# An antibody meets YaaA, one side chain at a time

A lysine projected from a helix of the S4 domain-containing protein YaaA, from Paenibacillus, and an antibody Fv was modelled around it. The antibody met this one residue with a salt bridge, hydrogen bonds and close packing. All the structures here were predicted by computer, and each outcome was calculated from the modelled interface rather than measured.

The target sequence: MKKILIHSGYIKLDQFLKLSDCVSTGGMAKALLQEGHVLVNGEMEERRGRKLYPGDQVEVKDEGVFEVEGGGVKE

The starting Fv: VH: EVQLVQSGAEVKKPGSSVKVSCKASGYTSTFPTMHWVRQAPGQGLEWIGEIMVDWDYPKYNQKFKDRATLTVDKSTSTAYMELSSLRSEDTAVYYCARHVEYDDGEVEQVWGQGTLVTVSS VL: DIQMTQSPSSVSASVGDRVTITCKASQSISIMLAWYQQKPGKSPKLLIMKQNTLLSGVPSRFSDSGSGTDFTLTISSLQPEDFATYFCQQYVIIPFTFGGGTKVEIK

Backbone model:
């Protein structure tokens, strides 16, 4: 599981997929989500604007599992 | 409404560096990406790279990876593009472009006015 | 890198004409192509991103079609403000490469 640091209170799912290098563009993120290739906390998510908070886990088909990590409170 | 204002034109010698600034004014939106694109005189457009502003996370065109540096200063709402080891073929207008995608698929894109960089011996 | 080949390099047309510009990708880019307009001395302006999705303020006479490798921008009835240079761009994989441009000139 890879931890992806954010320094805001949340990140949108499509931005998270770009930040974690799972996709190069928001359009690619939308396609991946519509194909059912993304789980948030174990449940399929199709919304590109889904807000992710520290501790949320994102599973991407063929890429693995990623955890949102809060930057302002950790180290 | 967001506006992007870039730094003024520059004349540089081969082998030197240039740092172009791009200041955003107006209001902030969530999670912008700043793109940098150049256009040589009378030529097409060339993508240099992008930076995810809120995470200071750049991605580069491999052609420029060893010479270009993209940074942001969130306190001044200013993005920077630095290009080193300049050559005459780097003479171009350099643009910044702020890109935001909304949940409903709507796209908001704003361009700076461009910065002419002239590299001559 | 994905090569974007745009044709023609220029076209002379009259107000009211239908203008068609083509863009060919060296490999499939699905529908992930954008079209830009640039007037002399001005910054580029995004017209279409995601097939047939016009940006705010873009007239309905602009449309695109295609998927995979072959794409077309159509201006159904050319207006005086449409004389400009047009670029395609793929946004599938970095670097997000542009076509060489098509200059639409008054005949």
């Amino acid at each position: 599981m890879k931890k992806i640091l954010i320094h805001s209170g949340y990140i949108k799912l499509d931005q998270f997929l770009k930040l974690s290098d799972c996709v190069s563009t928001g359009g690619m993120a939308k396609a991946l989500l519509q194909e059912g290739h993304v789980l948030v906390n174990g449940e399929m998510e199709e919304r590109r604007g889904r807000k992710l908070y520290p501790g949320d886990q994102v599973e991407v088909k063929d890429e693995g599992v990623f955890e949102v990590e809060g930057g302002g409170v950790k180290e | 409404e967001v506006q992007l204002v870039q730094s003024g034109a520059e004349v540089k010698k081969p082998g030197s560096s240039v740092k172009v600034s791009c200041k955003a004014s107006g209001y902030t939106s969530t999670f912008p990406t700043m793109h940098w694109v150049r256009q040589a005189p009378g030529q097409g457009l060339e993508w240099i790279g992008e930076i995810m502003v809120d995470w200071d996370y750049p991605k580069y065109n491999q052609k420029f990876k060893d010479r270009a540096t993209l940074t942001v200063d969130k306190s001044t709402s200013t993005a920077y593009m630095e290009l080193s080891s300049l050559r005459s073929e780097d003479t171009a207008v350099y643009y910044c472009a702020r890109h935001v995608e909304y949940d409903d698929g709507e796209v908001e894109q704003v361009w700076g006015q461009g910065t002419l960089v002239t590299v001559s011996s | 890198d994905i090569q974007m080949t745009q044709s023609p390099s220029s076209v002379s047309a009259s107000v009211g004409d239908r203008v068609t510009i083509t863009c060919k990708a060296s490999q499939s880019i699905s529908i992930m192509l954008a079209w830009y307009q640039q007037k002399p001395g001005k910054s580029p302006k995004l017209l279409i991103m995601k097939q047939n999705t016009l940006l705010s303020g873009v007239p309905s006479r602009f449309s695109d079609s295609g998927s995979g490798t072959d794409f077309t921008l159509t201006i159904s009835s050319l207006q005086p403000e449409d004389f400009a240079t047009y670029f395609c761009q793929q946004y599938v994989i970095i670097p997000f490469t542009f076509g060489g441009g098509t200059k639409v000139e008054i005949k």

Numbering runs sequentially along each chain, without an antibody numbering scheme. The lysine, target Lys18, initially contacted heavy-chain Thr33, Glu50, Met52 and Lys59. The third heavy-chain binding loop, CDR-H3, faced target Lys12 and Arg48, while the light chain covered the stretch from target Ser24 to Met28. Each variant was built on the best design so far, the baseline, and only improvements were carried forward.

## CDR-H3 and the basic patch

Where heavy-chain Gly105→Asp was made, predicted affinity climbed. The glycine, in CDR-H3, had only grazed target Arg48. The aspartate lay against target Lys30 and formed salt bridges with both Lys30 and Arg48. Glycine has no side chain to offer these neighboring positive charges, so placing a carboxylate within their reach probably explained the gain. Asp105 joined the baseline.

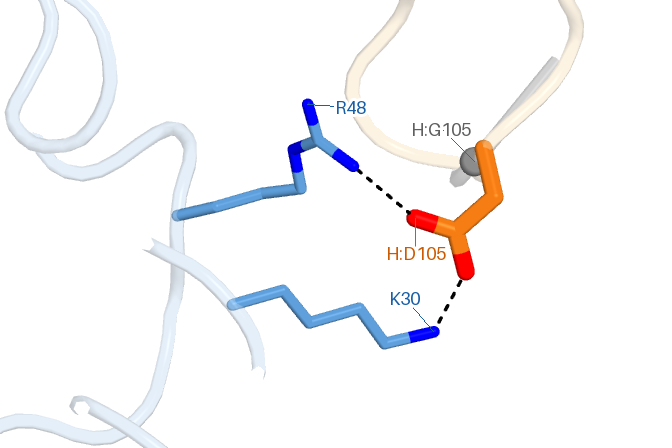
Heavy-chain Gly105→Asp beside target Lys30 and Arg48, with the old residue in gray, the new side chain in orange and target residues in blue. The close-ups each come from a single predicted structure, whose polar contacts are dashed; only those that persist from model to model count as bonds in the text.

## The heavy chain along the Lys18 helix

With heavy-chain Met52→Tyr, predicted binding went down sharply. The methionine, in CDR-H2, had rested against Gln15, Lys18 and Leu19 on the target helix. The variant could not be placed reliably, so its contacts were unknown, but a rigid aromatic ring may have been too bulky for a space that flexible methionine could follow.

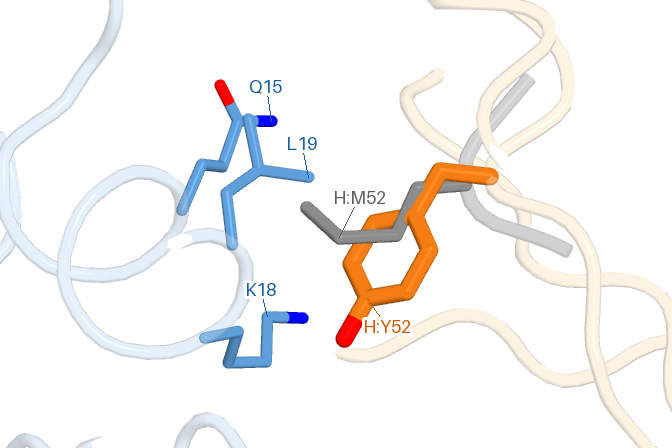
Heavy-chain Met52→Tyr with target Gln15, Lys18 and Leu19.

The variant combining heavy-chain Phe31→Met and Glu101→Ile was expected to bind far more weakly than the baseline. Phe31 in CDR-H1 had packed against target Tyr10, Lys12 and Gln15, while Glu101 in CDR-H3 had formed a salt bridge with target Arg48. No dependable model of the new complex emerged. Isoleucine cannot make that salt bridge, although either substitution could have caused the loss.

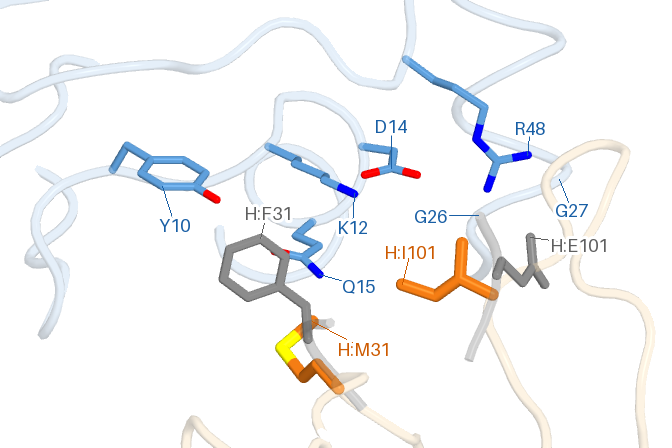
Heavy-chain Phe31→Met and Glu101→Ile, with target residues including Tyr10, Lys12, Gln15 and Arg48.

## Around Lys18 and the loop that follows it

Once light-chain Ile93→Ser was introduced, the computed interaction kept about the same strength. This CDR-L3 isoleucine had only brushed target Ser24, and the serine made no consistent contact. Nearby, light-chain Tyr91 lost its packing against target Thr25, with no clear net cost. The side chain at position 93 seemed to contribute little, and the baseline kept isoleucine.

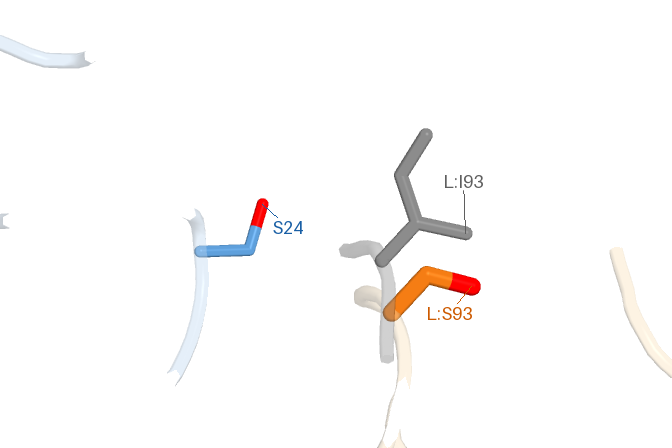
Light-chain Ile93→Ser near target Ser24.

Where heavy-chain Tyr57→Phe was paired with light-chain Ile94→Leu, predicted affinity fell. The CDR-H2 tyrosine had packed against target Leu19 and Asp21 and hydrogen-bonded to Asp21. Phenylalanine, lacking the hydroxyl, kept only the Leu19 contact. In CDR-L3, the leucine settled against target Ser24, which isoleucine had scarcely reached. The missing hydrogen bond was a plausible cause, though the pairing left that unproven.

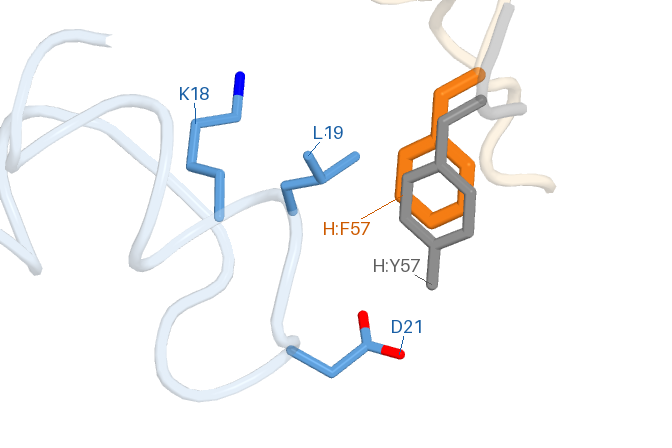
Heavy-chain Tyr57→Phe with target Lys18, Leu19 and Asp21.

When heavy-chain Thr33→Arg was made, computed binding dropped steeply. The small CDR-H1 threonine had hydrogen-bonded to target Lys18, and the arginine variant had no trustworthy bound arrangement. A long, positive side chain here could both crowd the lysine and repel it.

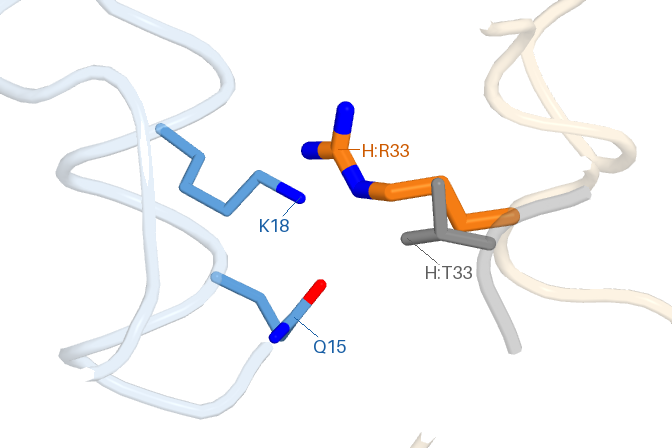
Heavy-chain Thr33→Arg, laid onto the earlier design's pose, with target Gln15 and Lys18.

The variant carrying heavy-chain Tyr57→Val and light-chain Met32→Ile was predicted to bind more weakly than the baseline. Tyr57 had engaged target Leu19 and Asp21, and Met32 in CDR-L1 had lain across target Gly27 and Met28. The new model was too uncertain to assign contacts. Both replacements are shorter and branch close to the backbone, so either might have fallen short of its partners.

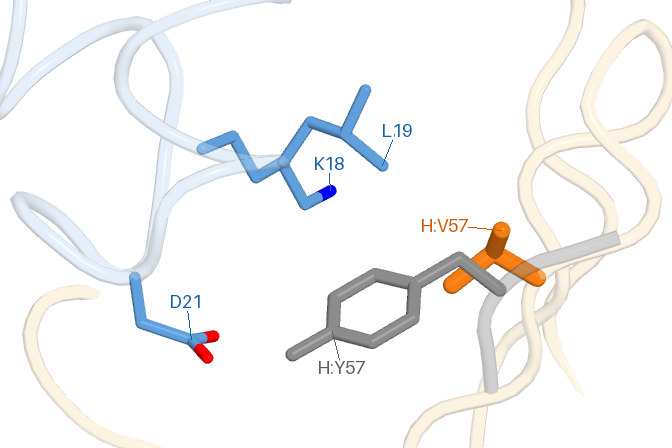
Heavy-chain Tyr57→Val beside target Lys18, Leu19 and Asp21.

## Near Lys12, Gln15 and Asp21

Once heavy-chain Phe31→Asn was introduced, the modelled interaction strengthened. The phenylalanine had touched target Tyr10, Lys12 and Gln15, whereas asparagine packed against Gln15 alone, so the contacts did not explain the gain. A compact amide may simply have suited these largely polar surroundings better than a hydrophobic ring. Asn31 was carried forward alongside Asp105.

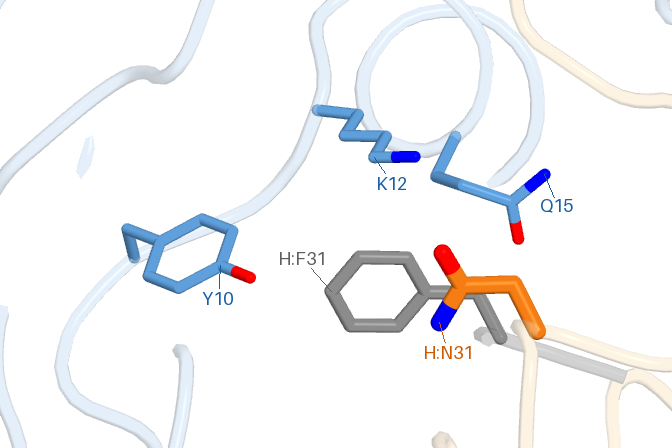
Heavy-chain Phe31→Asn with target Tyr10, Lys12 and Gln15.

Where heavy-chain Tyr57→Arg and Asp103→Glu were made together, predicted affinity declined. Arginine still packed against target Leu19 and formed a salt bridge with Asp21 in place of the tyrosine's hydrogen bond. In CDR-H3, however, Asp103 had been paired with target Lys12, and the longer glutamate lay against target Gly49 instead. A new salt bridge was thus no guarantee of improvement, though the cost could not be assigned to either substitution.

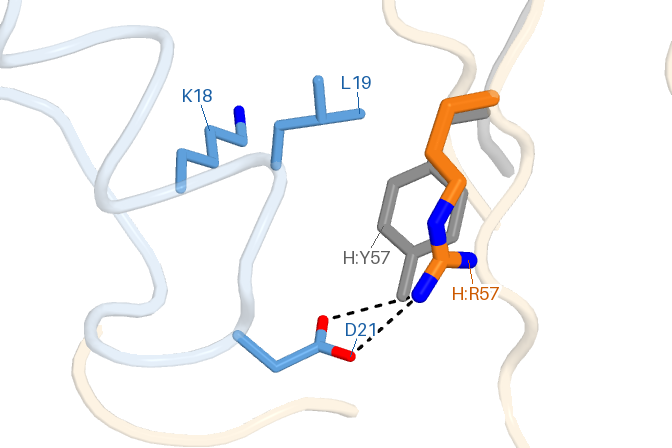
Heavy-chain Tyr57→Arg with target Lys18, Leu19 and Asp21.

## CDR-L1 and the Met28 helix

With light-chain Met32→Tyr, predicted binding went down. Both side chains packed against target Met28. Elsewhere, heavy-chain Glu101 gained a hydrogen bond to the backbone of target Gly26, and the backbone of light-chain Tyr91 gained one to target Ser24, while heavy-chain Tyr57 lost its packing against target Asp21. These scattered changes did not readily explain the result, but they suggested that the ring had shifted the wider fit.

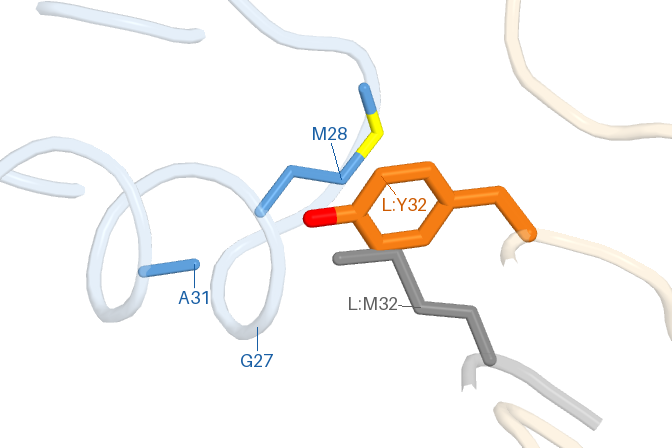
Light-chain Met32→Tyr with target Gly27, Met28 and Ala31.

## Across the heavy-chain loops

The heavy-chain Asn31→Leu variant was expected to bind far more weakly than the baseline. Asparagine had rested against target Gln15, and with leucine the complex could not be modelled with confidence. The two side chains are similar in size, which pointed to the value of the polar amide. Polarity was probably only part of the explanation, since hydrophobic phenylalanine had been accommodated here earlier.

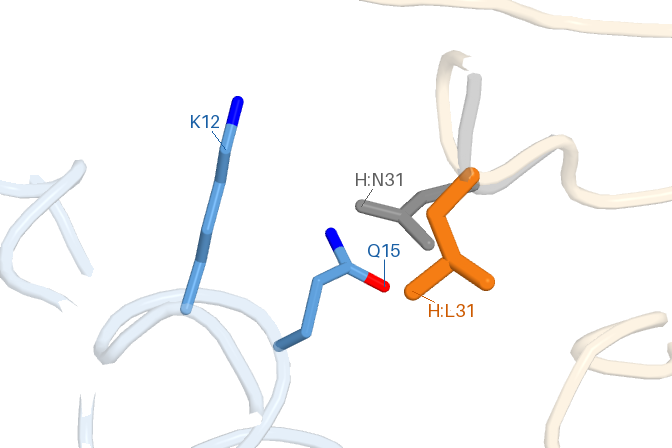
Heavy-chain Asn31→Leu near target Lys12 and Gln15.

When heavy-chain Lys59→Trp was made, computed binding fell a long way. This CDR-H2 lysine had formed a salt bridge with target Asp21. The variant's position on the target was uncertain, but tryptophan removed the complementary charge and added a large ring, and both changes may have hurt.

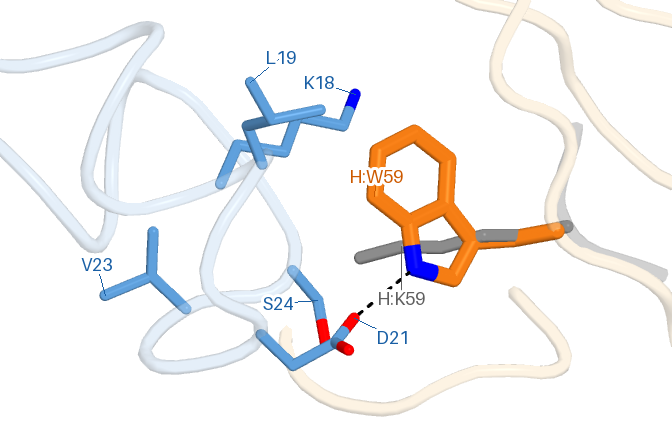
Heavy-chain Lys59→Trp with target Lys18, Leu19, Asp21, Val23 and Ser24.

Once heavy-chain Trp55→Tyr and Glu101→Asp were introduced, the predicted interaction weakened greatly. The CDR-H2 tryptophan had covered a hydrophobic patch of target Ile6, Ile11 and Leu19, while Glu101 had reached target Arg48. No reliable contacts could be read from the variant. Both substitutions look conservative, but each shrinks the side chain, so lost coverage, lost reach or both could have been responsible.

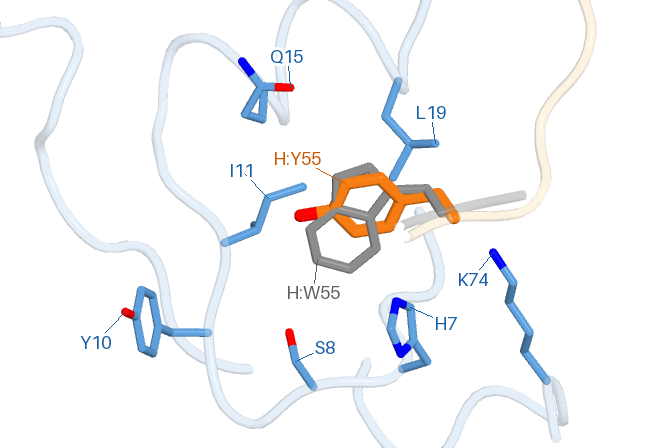
Heavy-chain Trp55→Tyr, with target residues including His7, Ser8, Ile11 and Leu19.

Where heavy-chain Glu101→Gln was made alone, predicted affinity plunged. The glutamate had been paired with target Arg48, and the variant gave no convincing bound structure. Glutamine has nearly the same shape but no charge, making this the clearest evidence that the charge mattered. The earlier isoleucine and aspartate variants were consistent with a need for both charge and length, although each carried another substitution.

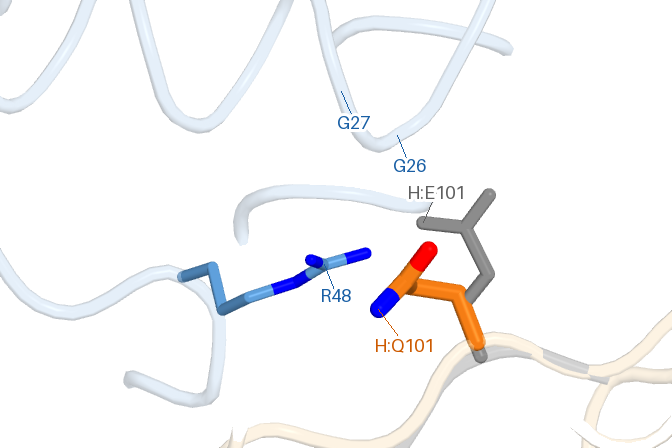
Heavy-chain Glu101→Gln, laid onto the earlier design's pose, with target Gly26, Gly27 and Arg48.

## The light chain and Thr25

The variant with light-chain Gln51→Ala and Tyr91→His was predicted to bind far more strongly than the baseline. Position 51, in CDR-L2, had no lasting target contact before or after. In CDR-L3, Tyr91 had packed against target Thr25, whereas His91 made a backbone hydrogen bond to it. Heavy-chain Trp55 also gained contact with target Ser8.

A backbone hydrogen bond does not require histidine, and tyrosine had made one in the starting design. The smaller side chains may have let the Fv settle more comfortably, but neither could be credited alone. Both entered the baseline.

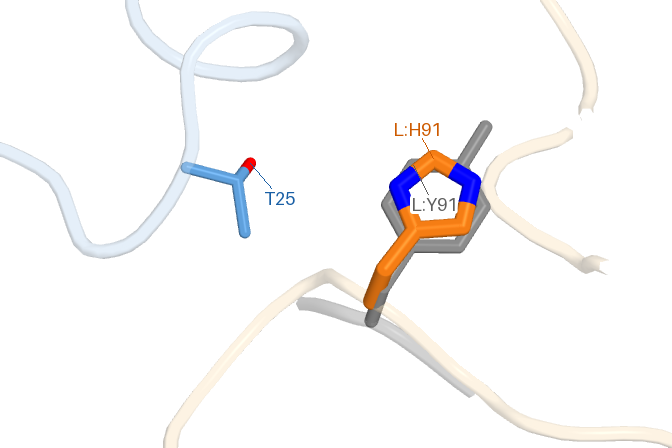
Light-chain Tyr91→His beside target Thr25.

## Gln15 and the hydrophobic patch

Once heavy-chain Asn31→Thr was introduced, the modelled interaction weakened. Asparagine had packed against target Gln15, which threonine hardly reached. Being small and polar was apparently insufficient, and the length and shape of the amide side chain probably counted too.

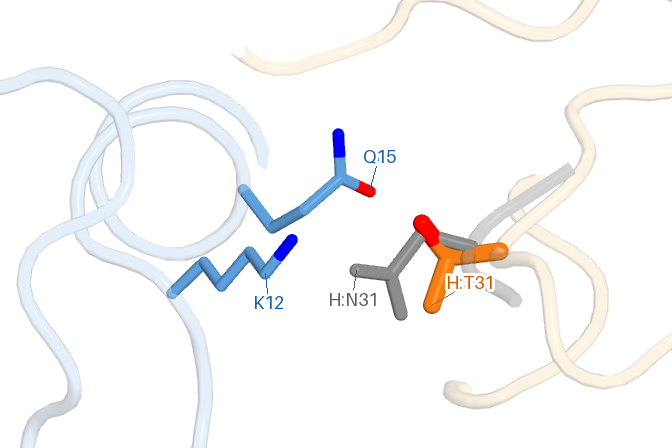
Heavy-chain Asn31→Thr with target Lys12 and Gln15.

With heavy-chain Trp55→Tyr and Asp103→Glu together, predicted binding went down sharply. Tyrosine retained the tryptophan's contacts with target Ile11 and Leu19 but lost those with Ile6 and Ser8. This time Glu103 kept the salt bridge to target Lys12 while also touching Gly49, and heavy-chain Asp56 gained a salt bridge to target Lys74. Reduced coverage by the smaller ring seemed the likelier cause, although Glu103 had also appeared in an earlier losing variant, and neither substitution was tested alone.

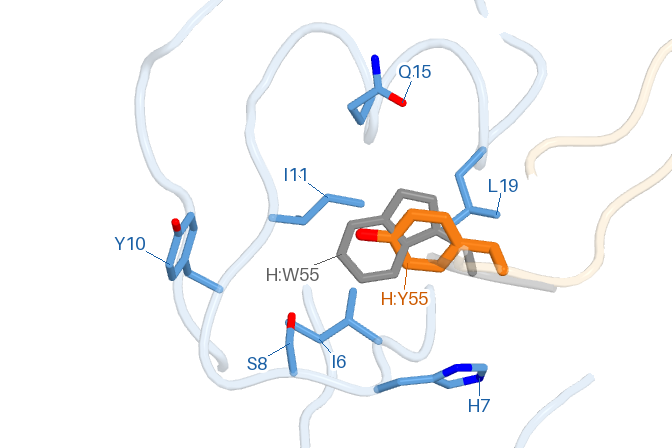
Heavy-chain Trp55→Tyr, with target residues including Ile6, Ser8, Ile11 and Leu19.

## The whole interface

The best design combined heavy-chain Phe31→Asn and Gly105→Asp with light-chain Gln51→Ala and Tyr91→His. It was predicted to bind far better than the starting Fv, and its interface was modelled with confidence.

Its sequence: VH: EVQLVQSGAEVKKPGSSVKVSCKASGYTSTNPTMHWVRQAPGQGLEWIGEIMVDWDYPKYNQKFKDRATLTVDKSTSTAYMELSSLRSEDTAVYYCARHVEYDDDEVEQVWGQGTLVTVSS VL: DIQMTQSPSSVSASVGDRVTITCKASQSISIMLAWYQQKPGKSPKLLIMKANTLLSGVPSRFSDSGSGTDFTLTISSLQPEDFATYFCQQHVIIPFTFGGGTKVEIK

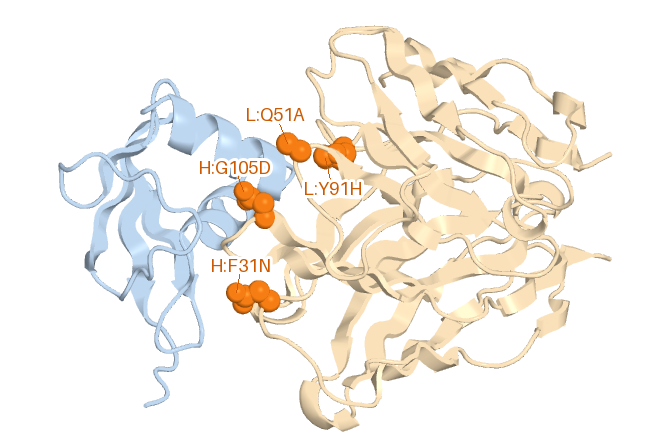
The final complex, with the target in pale blue, the binder in pale orange and the side chains that differ from the start as orange spheres.

The predictions favored an acidic CDR-H3 against YaaA's basic residues: heavy-chain Glu101 for target Arg48, Asp103 for target Lys12, and Asp105 for target Lys30 and Arg48. Single substitutions supported Glu101 and Asp105 most directly.

Along the target's Lys18 helix, they favored a compact amide at heavy-chain position 31, a small hydrogen-bonding threonine at 33 and a flexible methionine at 52. The broad ring of heavy-chain Trp55 covered the hydrophobic patch, while the hydroxyl of heavy-chain Tyr57 and the positive charge of Lys59 met target Asp21. The evidence for Trp55, Tyr57 and Asp103 came only from paired substitutions.

On the light chain, the preferred design placed Met32, Val92 and Phe96 against the target stretch from Ser24 to Met28, and carried Ala51 and His91 as a pair. Position 93 tolerated serine.

The changes to avoid, by these predictions, were bulky replacements at heavy-chain positions 33, 52 and 59 or light-chain position 32, and removal of the charges facing target Arg48 and Asp21. Even conservative swaps deserved caution when they shortened a side chain that already reached its partner.